Minibinder variants against a Balneolaceae dCTP deaminase

This site on the Balneolaceae dCTP deaminase poses a mixed chemical problem. Its strands present leucines and isoleucines close to serine hydroxyls, while its loops put a glutamate beside a phenylalanine. A 72-residue helical minibinder has to accommodate both oily and polar groups.

Target sequence: MSLLPSKEILKHLSDIIHADTQQHEFNIDLTVSEVHLITGSGSLDFGGSEFHAAESVPVKPEKENPDDDYGWWKLKKGTHRLLFNESLEEIPNGIALISPHSHAQQAGLITNSRIITASEDTDQLFMNIVVPEAGCRIKENARIASLIILEG

Starting binder: DRERRLPAIKILGNLAEQGDADARRSLVDMAADDPKTILEFGKYAAKKGSLVLIDALQEAVRKVAENYRRNQ

Predicted structure:
Amino acid sequence: MSLLPSKEILKHLSDIIHADTQQHEFNIDLTVSEVHLITGSGSLDFGGSEFHAAESVPVKPEKENPDDDYGWWKLKKGTHRLLFNESLEEIPNGIALISPHSHAQQAGLITNSRIITASEDTDQLFMNIVVPEAGCRIKENARIASLIILEG
Amino acid sequence: DRERRLPAIKILGNLAEQGDADARRSLVDMAADDPKTILEFGKYAAKKGSLVLIDALQEAVRKVAENYRRNQ
């Protein structure tokens, strides 16, 4: 079966926070490590030599109480880049699909899925989100996306 | 048939992107029923960068998982 069970997906991942919580039968939850606000324009062209990623600045999480282990990113309207804790190793004959958690959309975020192939840059797993006028807060290590792997 | 898998994916994928719901459904069912088809479809969806095809791929993945559970 080309759809990997979660225990096989783990062989392709590093830096997982809590496997028992993040594992499901055929997917692994991805956890938010950093949130960056997009602040400047990027550029795209046909050949890639004029590609420039959009400029961004990190958003600091805020603890509600000093002795909390984790804080919240209190996000305002804007496009943000979420970086995940988990790192994906190369997938020689397959694809990885990052899908938003349904709670992300119910929390008001505009999100989309990403497909990652072996030929793509896999330095860091990320997902872009658009935060609406009402805002949204995301806790450190929130499970906001899901990873599956199809392998031949 | 290996030689016909990718052409069928391309034809149905193009129609699905144009809003043809029957083509989308056929693509999802075809991918859900054959491990080699779902992988080829996934690679095609990645090359196209199409949200329509990625959404259809996710539905096919859910069906594969459901079929596995029923056979346990």

Binder helix 3 meets target S2, N93, I115 and L150, while helix 4 runs from target I115 and L97 to E25 and F26. Each round edits the current lead, initially the starting binder. All structures and outcomes here are computed predictions, with no measured affinities behind them.

Round 1. Binding-wise, the K43F variant is predicted to be impaired. Binder K43, on helix 3, hydrogen bonds to target N93, which a phenyl ring cannot do. Losing that bond may be the cost, but the variant has no reliable pose to confirm it. The starting binder remains the current lead.

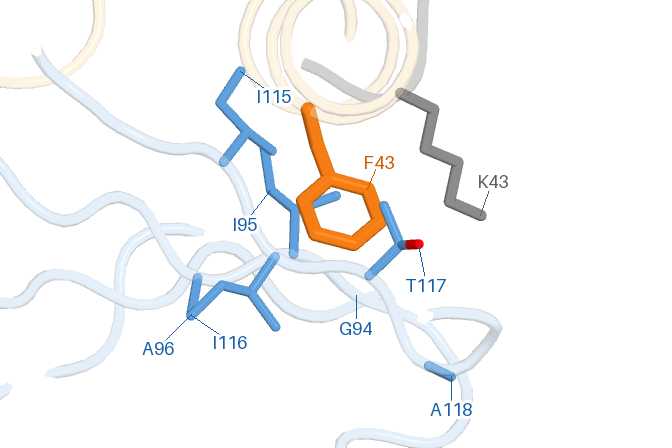
K43F laid onto the earlier design's pose, with the old side chain gray, the new one orange and target residues, including G94, I95 and T117, blue. Only one of the repeated predictions is pictured each time, with dashes for its possible hydrogen bonds; some don't hold up in repeat predictions, and the text doesn't count them.

Round 2. Carrying I54D, the binder is greatly impaired in predicted binding relative to the current lead. Binder I54, on helix 4, rests against target I115. The variant cannot be placed with confidence, but a carboxylate would plausibly pay heavily for shedding water beside that hydrocarbon. I54 stays.

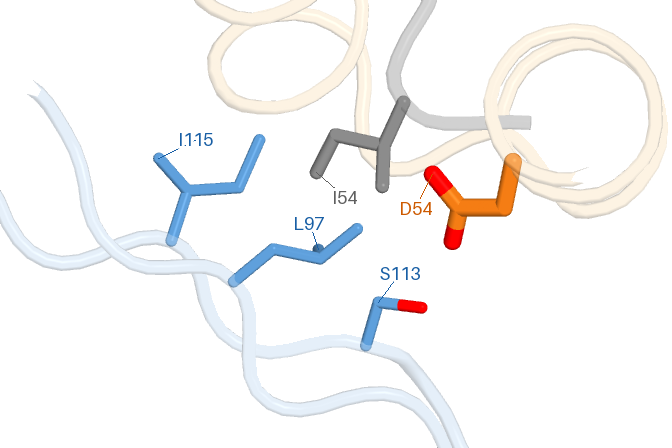
I54D beside target L97, S113 and I115.

Round 3. For the binder carrying Q58E, modelled association is strongly favored over the current lead. At this helix 4 position, both glutamine and glutamate lie against target L97 and hydrogen bond to S99 and S113, so the contacts alone do not explain the gain. A charged carboxylate may accept stronger bonds from the two hydroxyls than a neutral amide does. Q58E is carried forward.

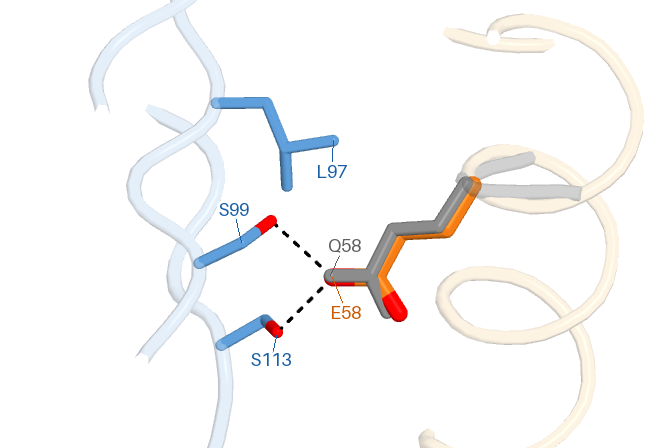
Q58E with target L97, S99 and S113.

Round 4. Compared with the current lead, the binder carrying A46I+V64E+Y68A shows a large predicted loss of affinity. Beforehand, binder A46 on helix 3 touches target I115, while V64 and Y68 on helix 4 together cover target M1, L3 and F26. No dependable pose emerges afterward. Crowding, a charge beside nonpolar groups and the missing ring are all possible causes, and none of the edits is kept.

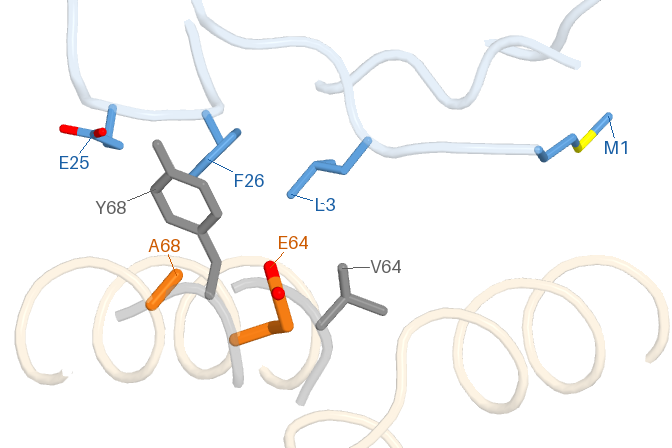
Y68A and V64E near target M1, L3, E25 and F26.

Round 5. The P35S+E58M+V64S variant is assessed next, and its computed binding is much weaker than the current lead's. Binder S35 keeps the backbone hydrogen bond to target S2 but loses M1, and binder S64 makes no lasting contact. M58 touches target L97 and S99 but forms neither serine bond, a likely cost that is not isolated here. Elsewhere, binder I38 leaves target L150. The set is dropped.

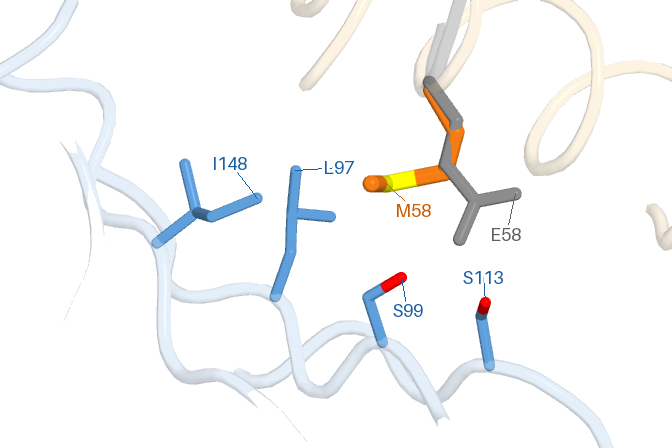
E58M among target L97, S99, S113 and I148.

Round 6. In binding terms, the A65I variant is predicted to be improved. Binder A65, on helix 4, reaches only target F26, whereas isoleucine spans both F26 and L3. The larger branched side chain probably buries more of this nonpolar loop surface. A65I joins the current lead.

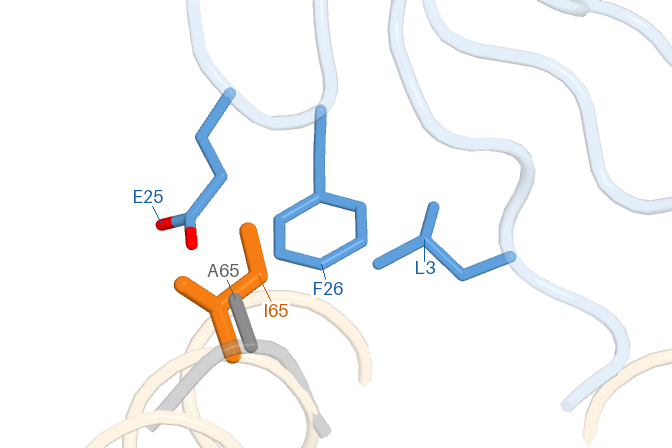
A65I beside target L3, E25 and F26.

Round 7. Carrying P7A+I38L+K43F, the binder is improved in modelled binding over the current lead. Position 7, on helix 1, stays off the interface, and L38 touches target L150 as isoleucine does. F43 trades the hydrogen bond to target N93 for packing against the strand residues G94 and I95. Since K43F alone fares worse in round 1, its value apparently depends on the accompanying or earlier edits. All three are carried forward.

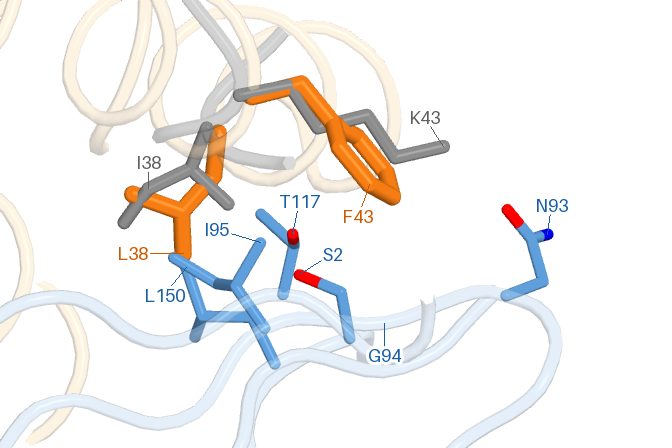
K43F and I38L with target N93, G94, I95 and L150.

Round 8. For the binder carrying V64Y, predicted association is disfavored relative to the current lead. Binder V64 only grazes target M1 and L3. Tyrosine settles against L3 and hydrogen bonds to target S2, but binder Y68, one turn along, loses contact with target E25. The added bulk may disturb its neighbor enough to outweigh the new bond. V64 stays.

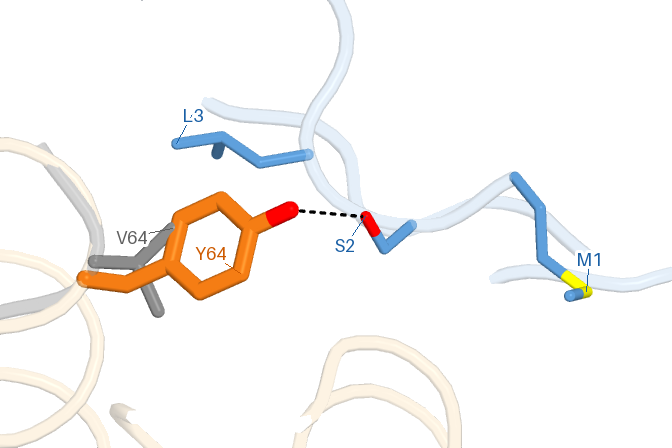
V64Y near target M1, S2 and L3.

Round 9. Against the current lead, the binder carrying Y68M shows a computed loss of affinity. Binder Y68 lies across target M1, E25 and F26, while methionine retains only M1 and F26. A flexible thioether chain seems to cover this partly polar patch less well than a ring bearing a hydroxyl. Y68 is retained.

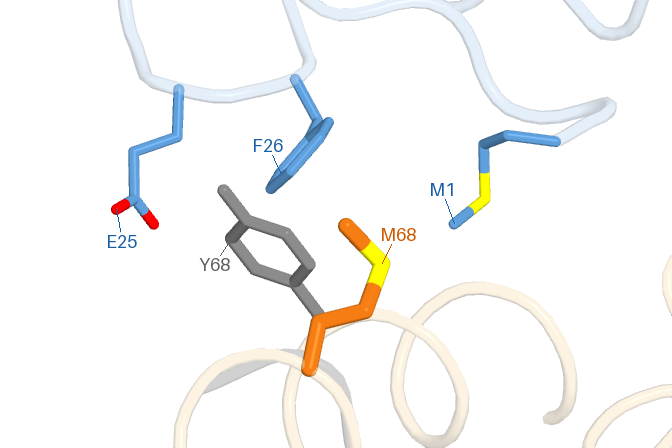
Y68M with target M1, E25 and F26.

Round 10. Here the variant is F43N, and its binding is expected to be weaker than the current lead's. The binder's ring covers target G94 and I95, whereas the small polar amide just brushes I95. Glycine leaves its backbone accessible, so a broad nonpolar side chain probably earns its place in this background. F43 stays.

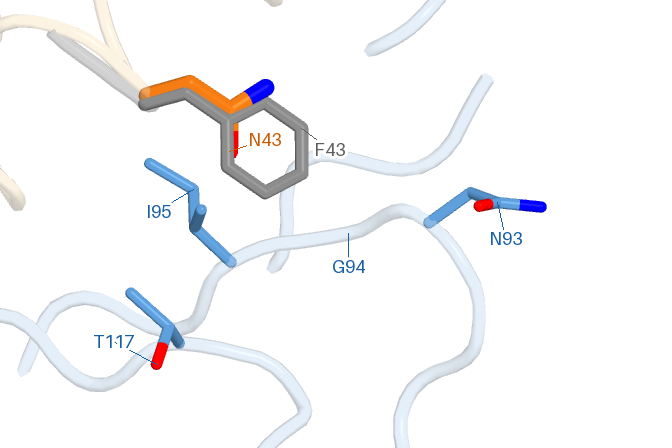
F43N beside target N93, G94, I95 and T117.

Round 11. Binding-wise, the L38M+L57I+E58W variant is predicted to be severely impaired. Binder M38 still meets target L150, and position 57 remains in light contact. W58 lies on target L97, S99 and I148 without either serine hydrogen bond. Binder P35 also loses its bond to target S2, and Y68 leaves target M1, suggesting that the bulky indole shifts the interface, though the other edits may contribute. All are discarded.

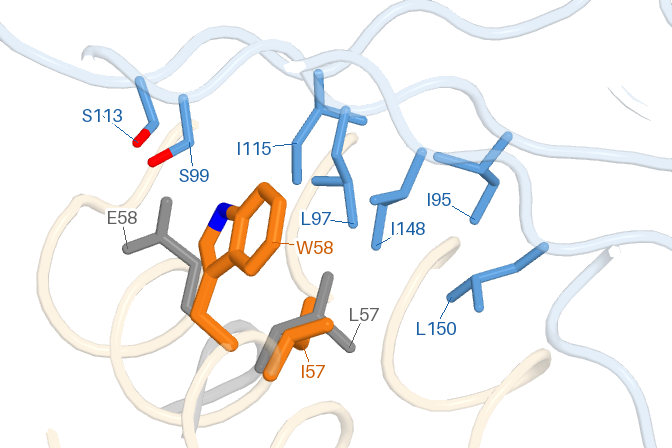
E58W and L57I among target L97, S99, S113, I115 and I148.

Round 12. Carrying S26N+G42A+I65A, the binder is impaired in computed binding relative to the current lead. Binder position 26, on helix 2, has no stable contact either way, and A42 sits more firmly on target I95 than glycine does. A65 keeps target F26 but gives up L3. That reverses round 6 and is the likeliest cause. The current lead stands.

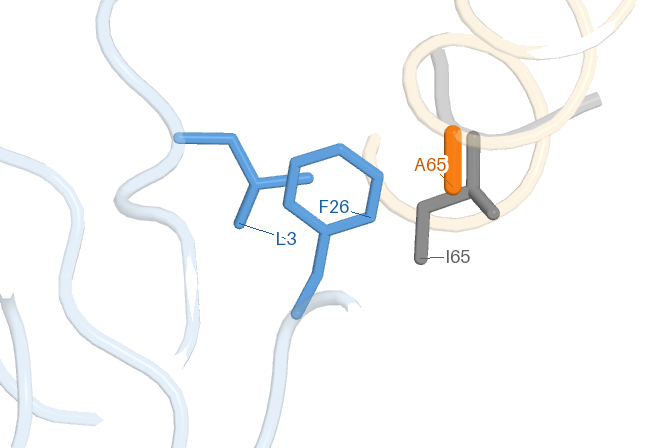
I65A with target L3 and F26.

Round 13. For the binder carrying E58D, modelled association is on par with the current lead. Aspartate preserves the contact with target L97 and the bonds to S99 and S113, while binder R62 gains a bond to S99. This suggests that the carboxylate matters more than the length of its tether. E58 is kept.

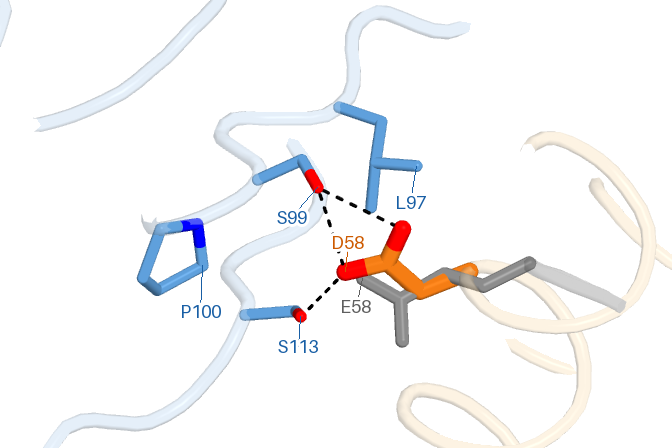
E58D beside target L97, S99, P100 and S113.

Round 14. Compared with the current lead, the binder carrying F43L+I65V+Y68H shows essentially no change in predicted affinity. Binder L43 still covers target G94 and I95, and V65 keeps target F26 but loses L3. H68 holds target M1 and F26 and hydrogen bonds to E25. Each edit may be tolerated, or gains and losses may cancel. None is adopted.

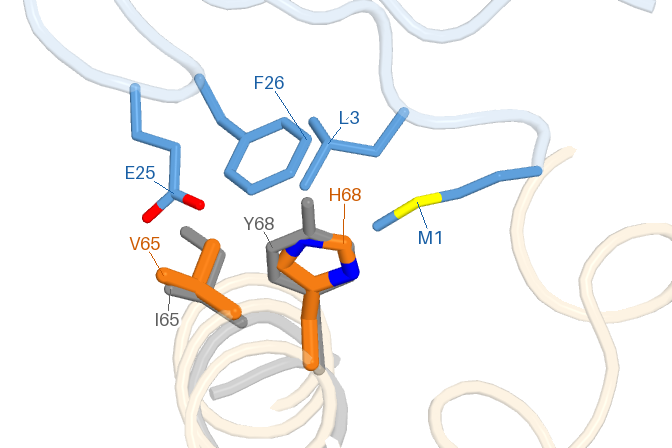
Y68H and I65V near target M1, L3, E25 and F26.

Round 15. The variant assessed is L57W, and its modelled binding is far weaker than the current lead's. Binder L57, on helix 4, skims target I95, I115 and L150, while tryptophan presses on I95, L97 and I115. Binder P35 loses its bond to target S2, and L39 and Y68 leave target E151 and M1, respectively. The indole probably acts as a wedge, gaining local contact at the expense of the wider fit. L57 stays.

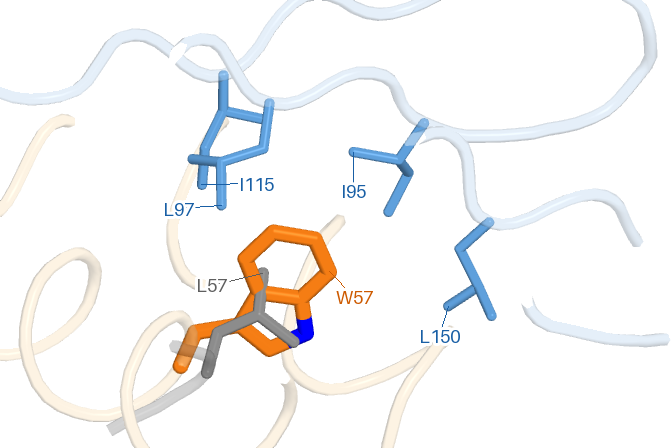
L57W among target I95, L97, I115 and L150.

Round 16. In predicted binding, the R69H variant is about unchanged. Binder R69, near the end of helix 4, forms a salt bridge with target E25. Histidine instead touches and hydrogen bonds to that glutamate, while binder Y68 loses contact with it. A full positive charge appears dispensable here, but the current lead keeps R69.

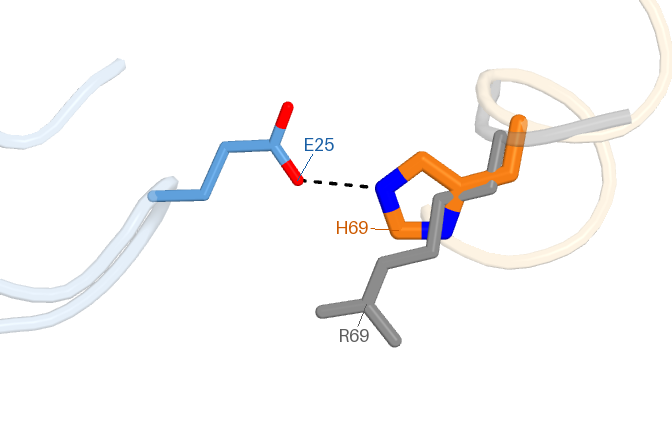
R69H with target E25.

Round 17. Carrying F43N+E58Y+Y68W, the binder is expected to bind far more weakly than the current lead. Binder N43 again scarcely reaches target I95, while W68 preserves tyrosine's three partners. Y58 lies against target L97, S99 and S113 but bonds to neither serine. F43N is already unfavorable alone, and removing the carboxylate probably deepens the loss. The set is dropped.

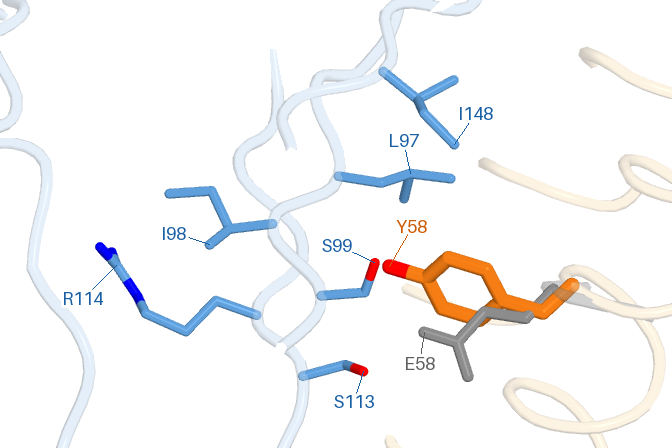
E58Y among target L97, S99, S113 and I148.

Round 18. For the binder carrying A46E+I54V+Q72T, computed association is level with the current lead. Binder E46 and V54 both keep target I115, adding T117 and S113, respectively, while the binder's terminal residue remains out of steady contact. Unlike the aspartate of round 2, valine preserves the nonpolar character of position 54, which may explain the tolerance. These edits are not carried forward.

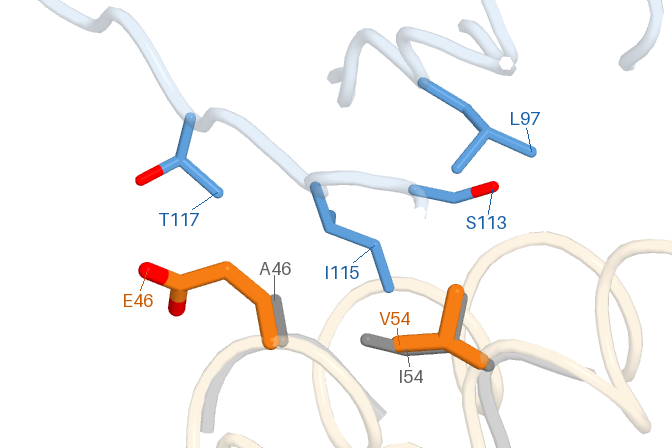
I54V and A46E beside target L97, S113, I115 and T117.

The best design overall is the round 7 variant, which carries P7A+I38L+K43F+Q58E+A65I. It has a confidently modelled interface and is predicted to bind far better than the starting binder.

Final binder: DRERRLAAIKILGNLAEQGDADARRSLVDMAADDPKTLLEFGFYAAKKGSLVLIDALEEAVRKVIENYRRNQ

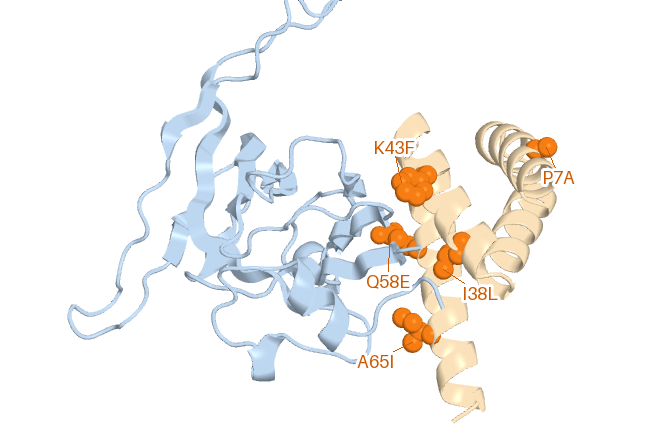
The whole final complex, with the target pale blue, the binder pale orange and side chains that differ from the start as orange spheres.

Against this target, the predictions favor a carboxylate, glutamate or aspartate, at binder position 58, hydrogen bonded to target S99 and S113. Around it they favor fitted nonpolar side chains: isoleucine at 65 across target L3 and F26, an aliphatic residue at 54 against target I115 and, in the final background, phenylalanine or possibly leucine at 43 over target G94 and I95. Near target E25, they suit a ring with a polar group at 68 and a hydrogen bond donor at 69. Binder L38, L39 and V61 complete the packing, and the P35 backbone bonds to target S2.

The predictions disfavor aspartate at 54 and large aromatics at 57 or 64, where new local contacts come with losses elsewhere. Every combination that puts methionine or an aromatic at 58 is also predicted to bind far more weakly, so the favored binder covers the nonpolar surface while keeping both serine bonds intact.